Redesigning a nanobody against a bacterial PilT domain protein

The target is a PilT protein domain protein from Bacteria. Its sequence is: MKLLLDTHIVLWWLGMPERLRPEVHRTIADSDNLVFFSAVNSWEIAIKVSLGKLPVLDLEEMHRDLEKDYIRPLPVLPEHTQALVDLPWLHKDPFDRLLLAQAQHEELTLVTRDEAILAYPVSLLQG
The binder is a nanobody, numbered like the target by simple position along the chain. The starting sequence is: EVQLVESGGGVVQPGGSLRLSCVASRINFSILSMAWYRQTPGNQRDWLATITDFDFDSYADSVKGRFTVSRDNAKNTVYLQMNSLRPEDTALYYCRDRWFDYWGQGTLVTVSS
Every structure described here is a computed model, and every reported effect on binding comes from a computational interface score, not from an experiment.

The first variant carried L32N in CDR1, F56N in CDR2 and F100K in CDR3. It came out behind the starting design in the prediction, so the starting design stayed the reference. There, L32 packed on the target's K53 and L54, F56 lay against K92, D93 and P94, and the backbone of F100 hydrogen-bonded to R19. The model of the variant placed none of the new residues reliably. Swapping two greasy side chains for polar asparagines probably cost packing, though the three edits cannot be separated.

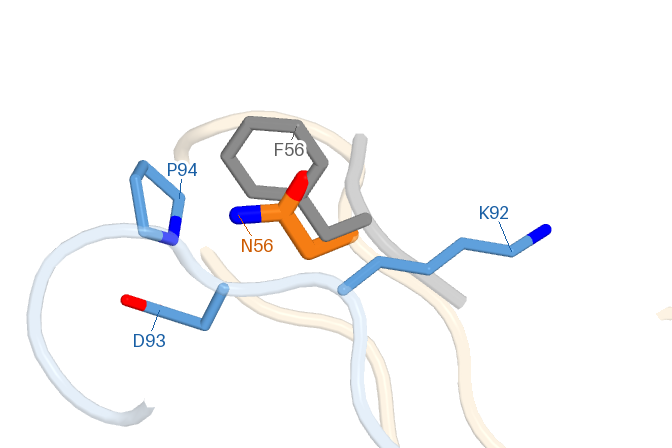
Close-up of F56N, with the old side chain in gray, the new one in orange and the target's K92, D93 and P94 in blue. These views use one predicted model apiece and draw its polar contacts as dashes; the description keeps to bonds found in a majority of the models.

Another variant combined F54Y and S58H in CDR2 with R98H in CDR3. It underperformed the reference in silico, and nothing was carried forward. In the reference, F54 packed on the target's L51 and F95, S58 hydrogen-bonded to H91, and R98 formed a salt bridge with D114. Histidine is mostly uncharged at neutral pH, so R98H may have weakened that charge pairing. The new contacts could not be modelled with confidence.

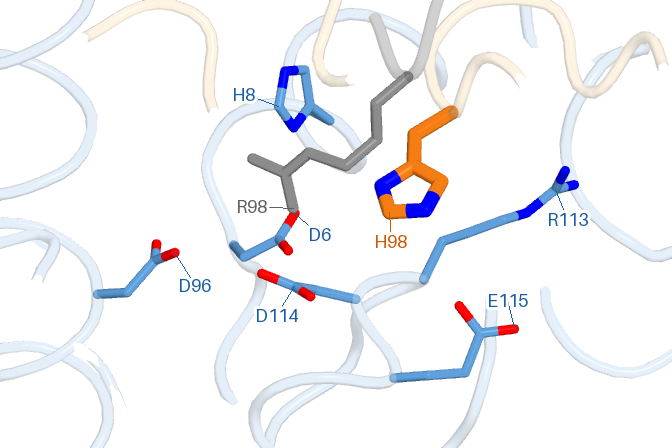
Close-up of R98H beside the target's D6, H8, D96, R113, D114 and E115.

Next came D53E and F56M in CDR2, with D101Y in CDR3. This variant also trailed the reference in the prediction, which remained unchanged. D53 had paired with the target's K48 and K53, while D101 had formed a salt bridge with R113. D53E keeps the negative charge, but D101Y removes one facing an arginine, a plausible cost. With no dependable pose for the variant, the share of each edit stays open.

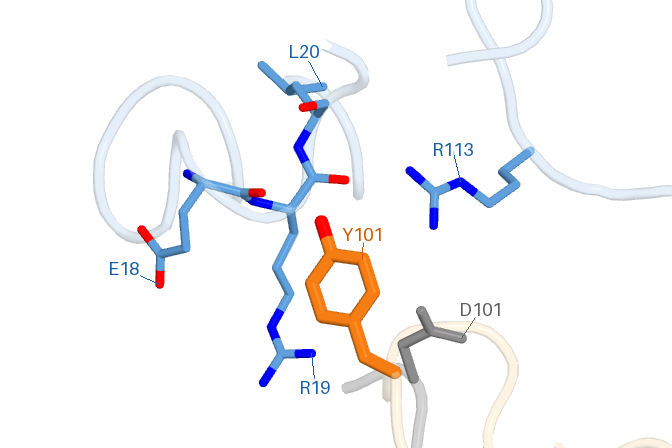
Close-up of D101Y, with the variant laid onto the earlier design's pose, near the target's E18, R19, L20 and R113.

A variant with F29H and S33K in CDR1 and F56W in CDR2 was tried. It outperformed the reference in silico, and all three edits were carried forward. S33 had made no steady contact, whereas K33 formed salt bridges with the target's D93, D96 and D114. W56 kept the packing on K92, D93 and P94 and added F95. H29 touched K53 and P55 only lightly, where F29 had packed on them and on L54. A positive charge placed among three acids is a likely contributor, but the edits arrived together. Some contacts were lost too, including the S58 hydrogen bond to H91.

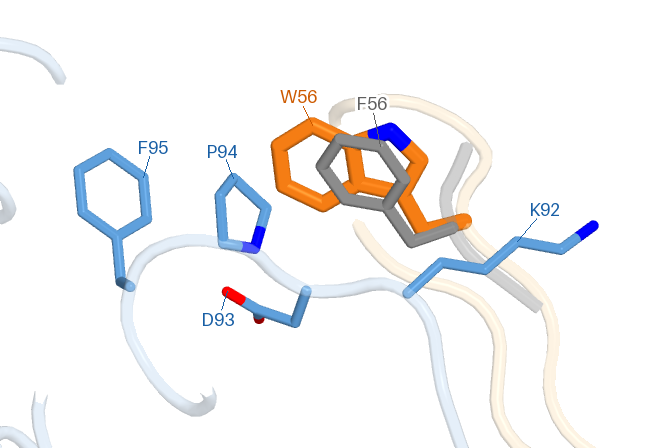
Close-up of F56W and the target's K92, D93, P94 and F95.

R98L, in CDR3, was then tested alone. It came out ahead in the prediction and joined the reference. In the new reference, R98 had bridged to the target's E115 but also packed on R113 and hydrogen-bonded to its backbone. L98 made only light contact with H8, W12, R113 and D114, while the neighboring F100 gained packing on L54. The gain may reflect removing a positive charge from beside R113. Fewer polar contacts did not mean a poorer predicted interface.

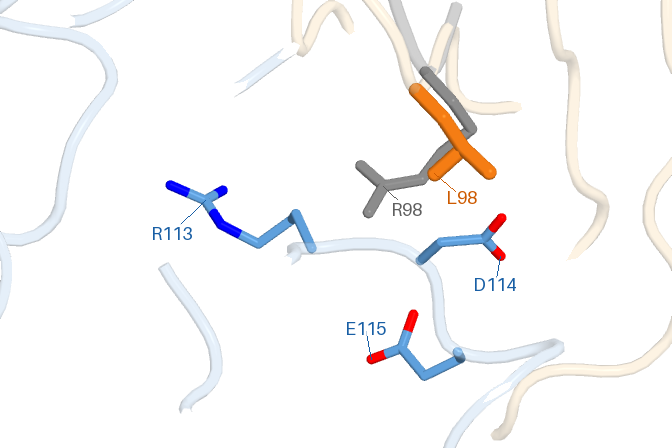
Close-up of R98L next to the target's R113, D114 and E115.

Another variant joined H29F and K33D in CDR1 to W99F in CDR3. It fell far behind in the prediction, and the reference was kept. W99 had filled a site formed by the target's T7, H8, L11, E44, K48 and L54, with its backbone hydrogen-bonded to W12. K33 had paired with D93, D96 and D114. K33D puts a negative charge where those acids sit, so repulsion is a reasonable suspect. The smaller F99 may also have mattered, but no reliable pose shows it.

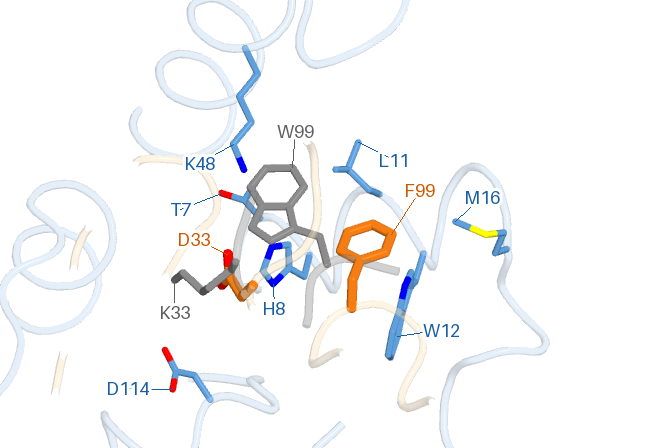
Close-up of W99F and K33D with the target's T7, H8, L11, W12, M16, K48 and D114.

D57Q in CDR2 was combined with L98F and W99I in CDR3. The variant underperformed the reference by a wide margin in silico, and none of its edits was kept. D57 had formed a salt bridge with the target's K92, which neutral glutamine cannot do. W99I also replaced a broad aromatic ring with a smaller aliphatic side chain. Either loss could have contributed, but the variant's contacts were not modelled confidently.

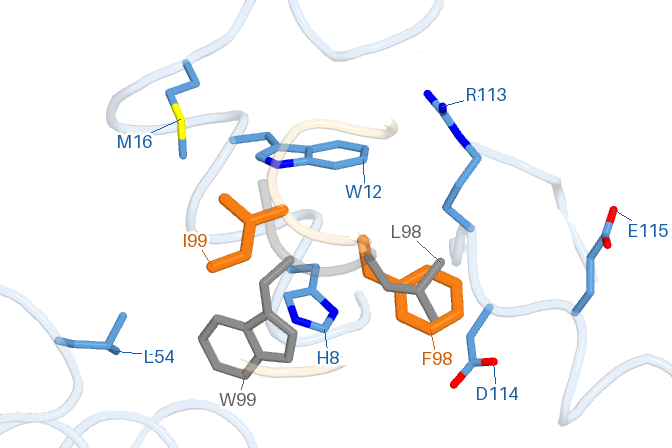
Close-up of W99I and L98F around the target's H8, W12, M16, L54, R113, D114 and E115.

A variant then brought together F54D in CDR2 and L98T and W99E in CDR3. It was predicted to be far worse than the reference, which stood. F54 had packed on the target's L51, and W99 had occupied its large site near E44. W99E gives up the aromatic surface and brings a negative charge close to that glutamate, a likely penalty. The model offered no trustworthy view of the replacements.

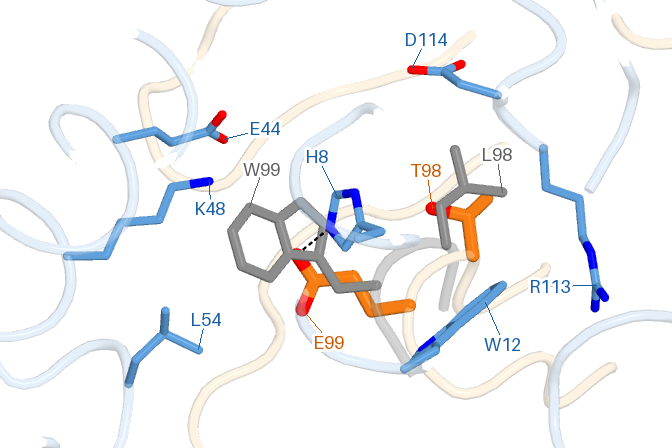
Close-up of W99E and L98T with the target's H8, W12, E44, K48, L54, R113 and D114.

K33Y in CDR1, W56L in CDR2 and F100G in CDR3 made up another variant. It came out far behind in the prediction, leaving the reference as it was. K33Y removed the charge that had paired with the target's D93, D96 and D114. W56L shrank a side chain that had covered K92, D93, P94 and F95, and F100G deleted one that had packed on M16 and L54. Lost charge and lost surface together fit the result, without showing which mattered most.

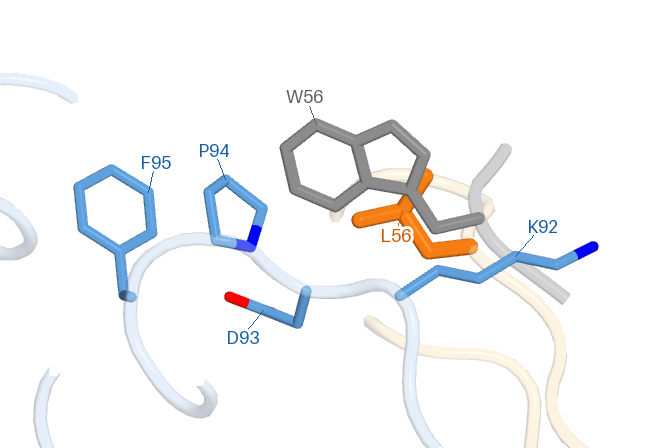
Close-up of W56L against the target's K92, D93, P94 and F95.

The edits S58V in CDR2 and R96Y and W99Y in CDR3 were tried together. This variant outperformed the reference in silico, and all three were carried forward. Y99 packed on fewer residues, H8 and L11, but kept its backbone hydrogen bond to W12 and gained one to E44. R96 had sat close to the target's R113; Y96 touched R113 and W12 lightly. Relief of like-charge repulsion is a plausible benefit. V58 made only slight contacts, so its role is unclear.

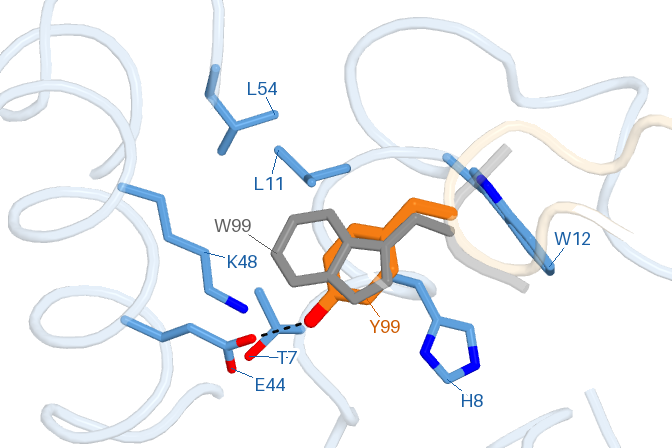
Close-up of W99Y with the target's T7, H8, L11, W12, E44, K48 and L54.

D53Q and V58M in CDR2 were paired with F100D in CDR3. The variant trailed far behind the reference in the prediction, and the reference did not change. D53 had held salt bridges with the target's K48 and K53, and its backbone had hydrogen-bonded to K53. Glutamine is neutral, so losing those charge pairs is one likely cost. F100D also replaced a greasy side chain that had packed on M16 and L54. No confident pose of the new side chains was available.

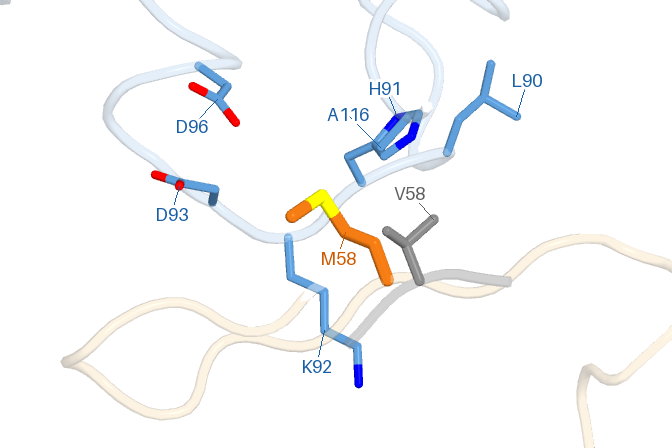
Close-up of V58M near the target's L90, H91, K92, D93, D96 and A116.

Another variant carried W56F and V58S in CDR2 and Y96R in CDR3. It was far behind in silico, so the reference was retained. Here the model did show the contacts. F56 still packed on the target's K92, D93 and P94, S58 packed on H91, and R96 returned to R113. That last edit restored a like-charge pairing, which may explain part of the drop. Several new contacts elsewhere, including a Y99 hydrogen bond to K48, did not rescue the prediction.

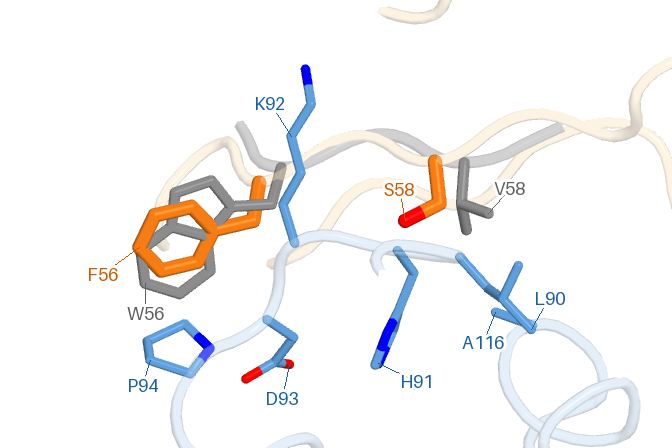
Close-up of W56F and V58S with the target's L90, H91, K92, D93, P94 and A116.

F54D and W56R in CDR2 were combined with L98V in CDR3. The prediction put this variant far below the reference, and no edit was adopted. D54 lost the packing F54 had made on the target's L51 and found no steady partner. R56 kept K92 and P94 but lost D93, while V98 kept D114 and lost H8 and R113. Replacing greasy F54 with a charged side chain is a probable weakness, though not an isolated one.

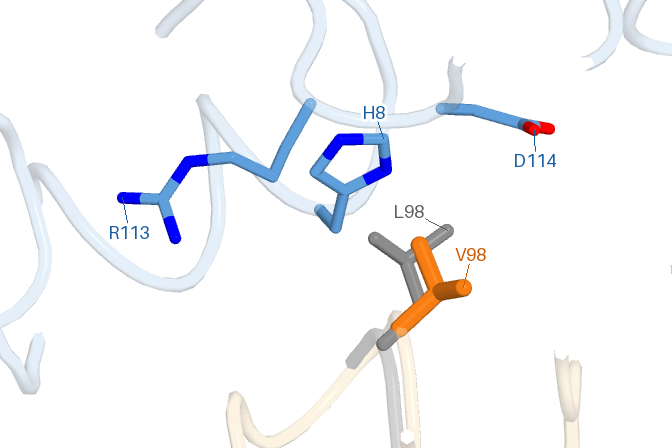
Close-up of L98V and the target's H8, R113 and D114.

N28D and L32R in CDR1 were tested with V58L in CDR2. The variant underperformed heavily in silico, and the reference held. L32 had packed on the target's K48, K53 and L54, whereas N28 and V58 had made only light contacts. L32R sets a positive charge beside two lysines, so repulsion is the simplest inference. The variant's pose was too uncertain to confirm it.

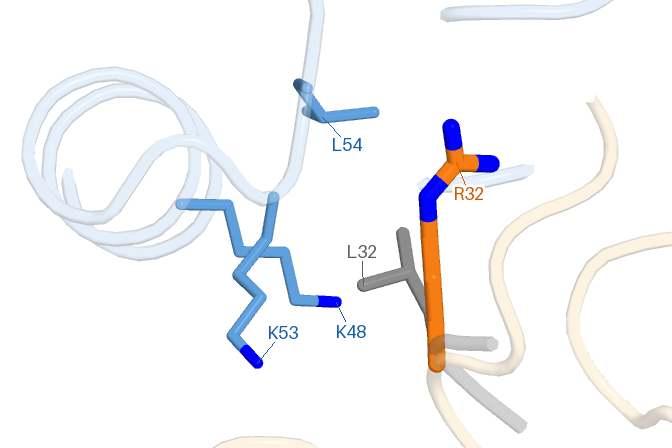
Close-up of L32R beside the target's K48, K53 and L54.

Another variant joined S30V in CDR1, V58S in CDR2 and Y99W in CDR3. It came out ahead of the reference in the prediction, and its edits were carried forward. W99 again packed on the target's T7, H8, L11, E44, K48 and L54, keeping the backbone bond to W12 but giving up the hydrogen bond to E44. V30 still packed on K53, without the earlier backbone hydrogen bond. S58 touched H91 and A116 lightly. The larger aromatic surface of W99 is a likely contributor, though not a proven one.

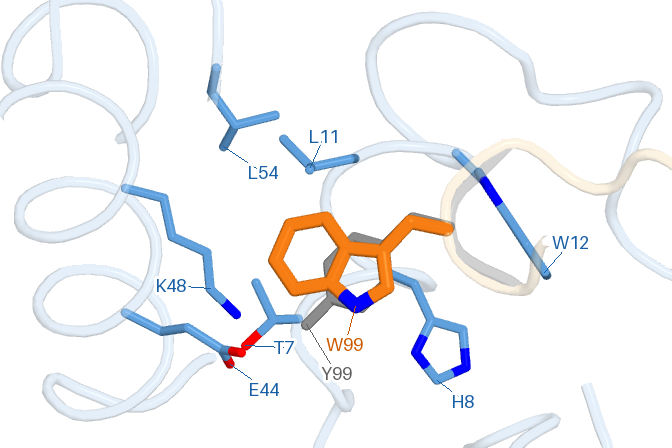
Close-up of Y99W with the target's T7, H8, L11, W12, E44, K48 and L54.

L98Y, in CDR3, was examined alone. It fell far behind the reference in silico and was not kept. L98 had packed on the target's H8 and D114. Y98 packed on R113 and D114 and hydrogen-bonded to the backbone of E115, but lost H8. The site may not tolerate a bulkier side chain well, yet the contacts alone do not account for so large a drop.

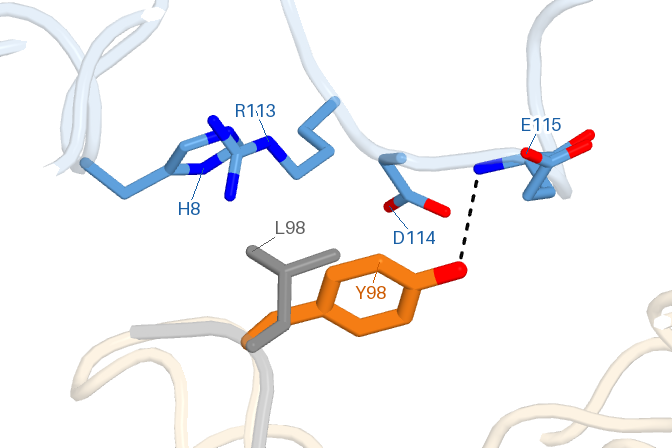
Close-up of L98Y and the target's H8, R113, D114 and E115.

T50L and F54D in CDR2 were combined with L98F in CDR3. This variant was also far worse in the prediction, and the reference was unchanged. D54 formed a salt bridge with the target's K48 but lost the packing on L51. F98 shifted from H8 to R113 while keeping D114, and L50 made only light contacts. The new salt bridge evidently did not make up for the variant's other changes, perhaps including the lost greasy contact at L51.

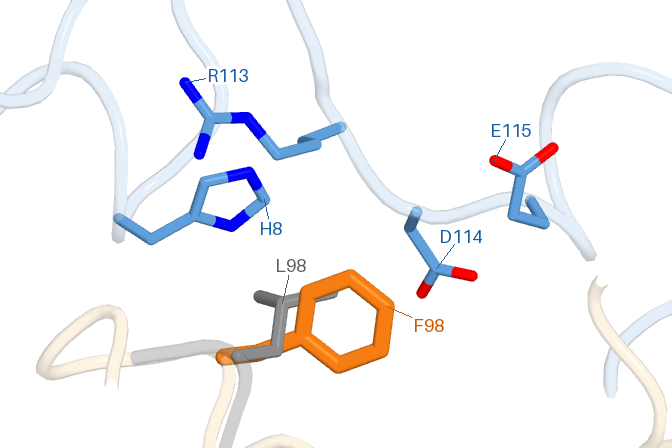
Close-up of L98F near the target's H8, R113, D114 and E115.

W56L in CDR2 was joined by Y96P and D101T in CDR3. The variant came out far behind in silico, and the reference stayed in place. W56 had packed on the target's K92, D93, P94 and F95, Y96 had hydrogen-bonded to R113, and D101 had formed salt bridges with R19 and R113. D101T removes the charge those arginines had paired with, a likely loss among three. The replacements had no reliable modelled pose.

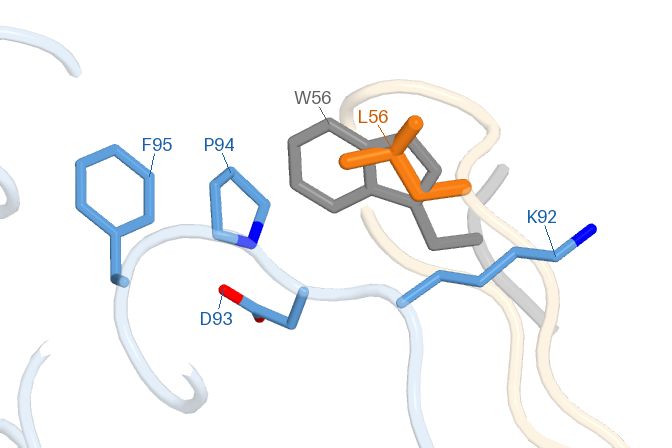
Close-up of W56L with the target's K92, D93, P94 and F95.

Y96S, in CDR3, was tried by itself. It was far behind the reference in the prediction and was rejected. Y96 had packed on the target's R113 and hydrogen-bonded to it; S96 had no steady contact. D101 also lost its packing on W12, although L98 gained packing on R113. Serine is probably too small to replace the tyrosine's contacts here.

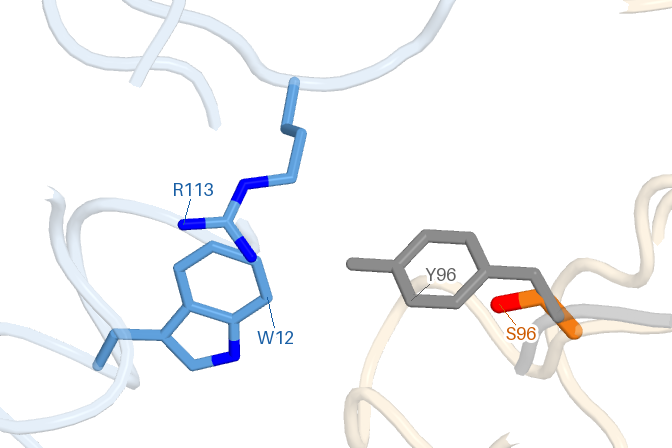
Close-up of Y96S and the target's W12 and R113.

The best design overall was therefore the variant that introduced S30V, V58S and Y99W. It was predicted to be far better than the starting design, from which it differs by F29H, S30V, S33K, F56W, R96Y and R98L. Its sequence is: EVQLVESGGGVVQPGGSLRLSCVASRINHVILKMAWYRQTPGNQRDWLATITDFDWDSYADSVKGRFTVSRDNAKNTVYLQMNSLRPEDTALYYCYDLWFDYWGQGTLVTVSS

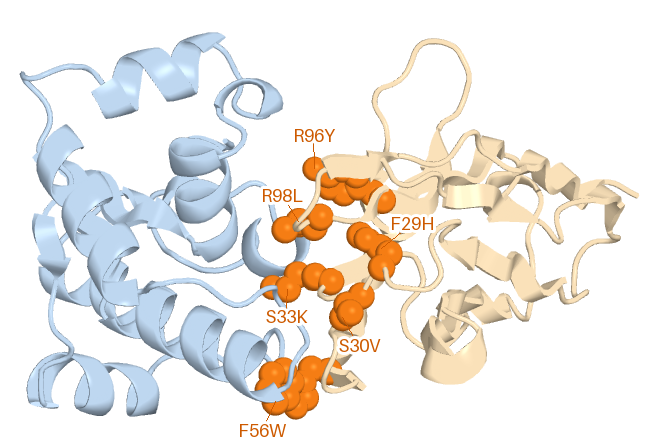
The whole final complex, with the target in pale blue, the binder in pale orange and the side chains that differ from the start as orange spheres.

What this target seems to want, according to the predictions, is a greasy and aromatic core flanked by well-placed charges. The clearest evidence comes from single edits in CDR3. Position 98 favored leucine over both arginine and tyrosine, and threonine, valine and phenylalanine appeared there only in losing combinations. Position 96 favored tyrosine over serine, with R113 as its main partner.

The other lessons are less certain, because the edits came in groups. Position 99 appears to need a large aromatic side chain: tryptophan and tyrosine both featured in gains, while phenylalanine, isoleucine and glutamate did not. Tryptophan also looks well suited to position 56, beside K92, D93, P94 and F95. Greasy side chains seem preferable at 32, 54 and 100, and F54D lost every time it appeared, even when it formed a salt bridge.

Charge should match the neighborhood. Lysine at 33 faces D93, D96 and D114, while aspartates at 53, 57 and 101 face lysines or arginines. The predictions favor keeping these pairs and avoiding negative charge at 33 or positive charge at 32 and 96. Position 58 remains unresolved, since serine and valine each appeared in both gains and losses.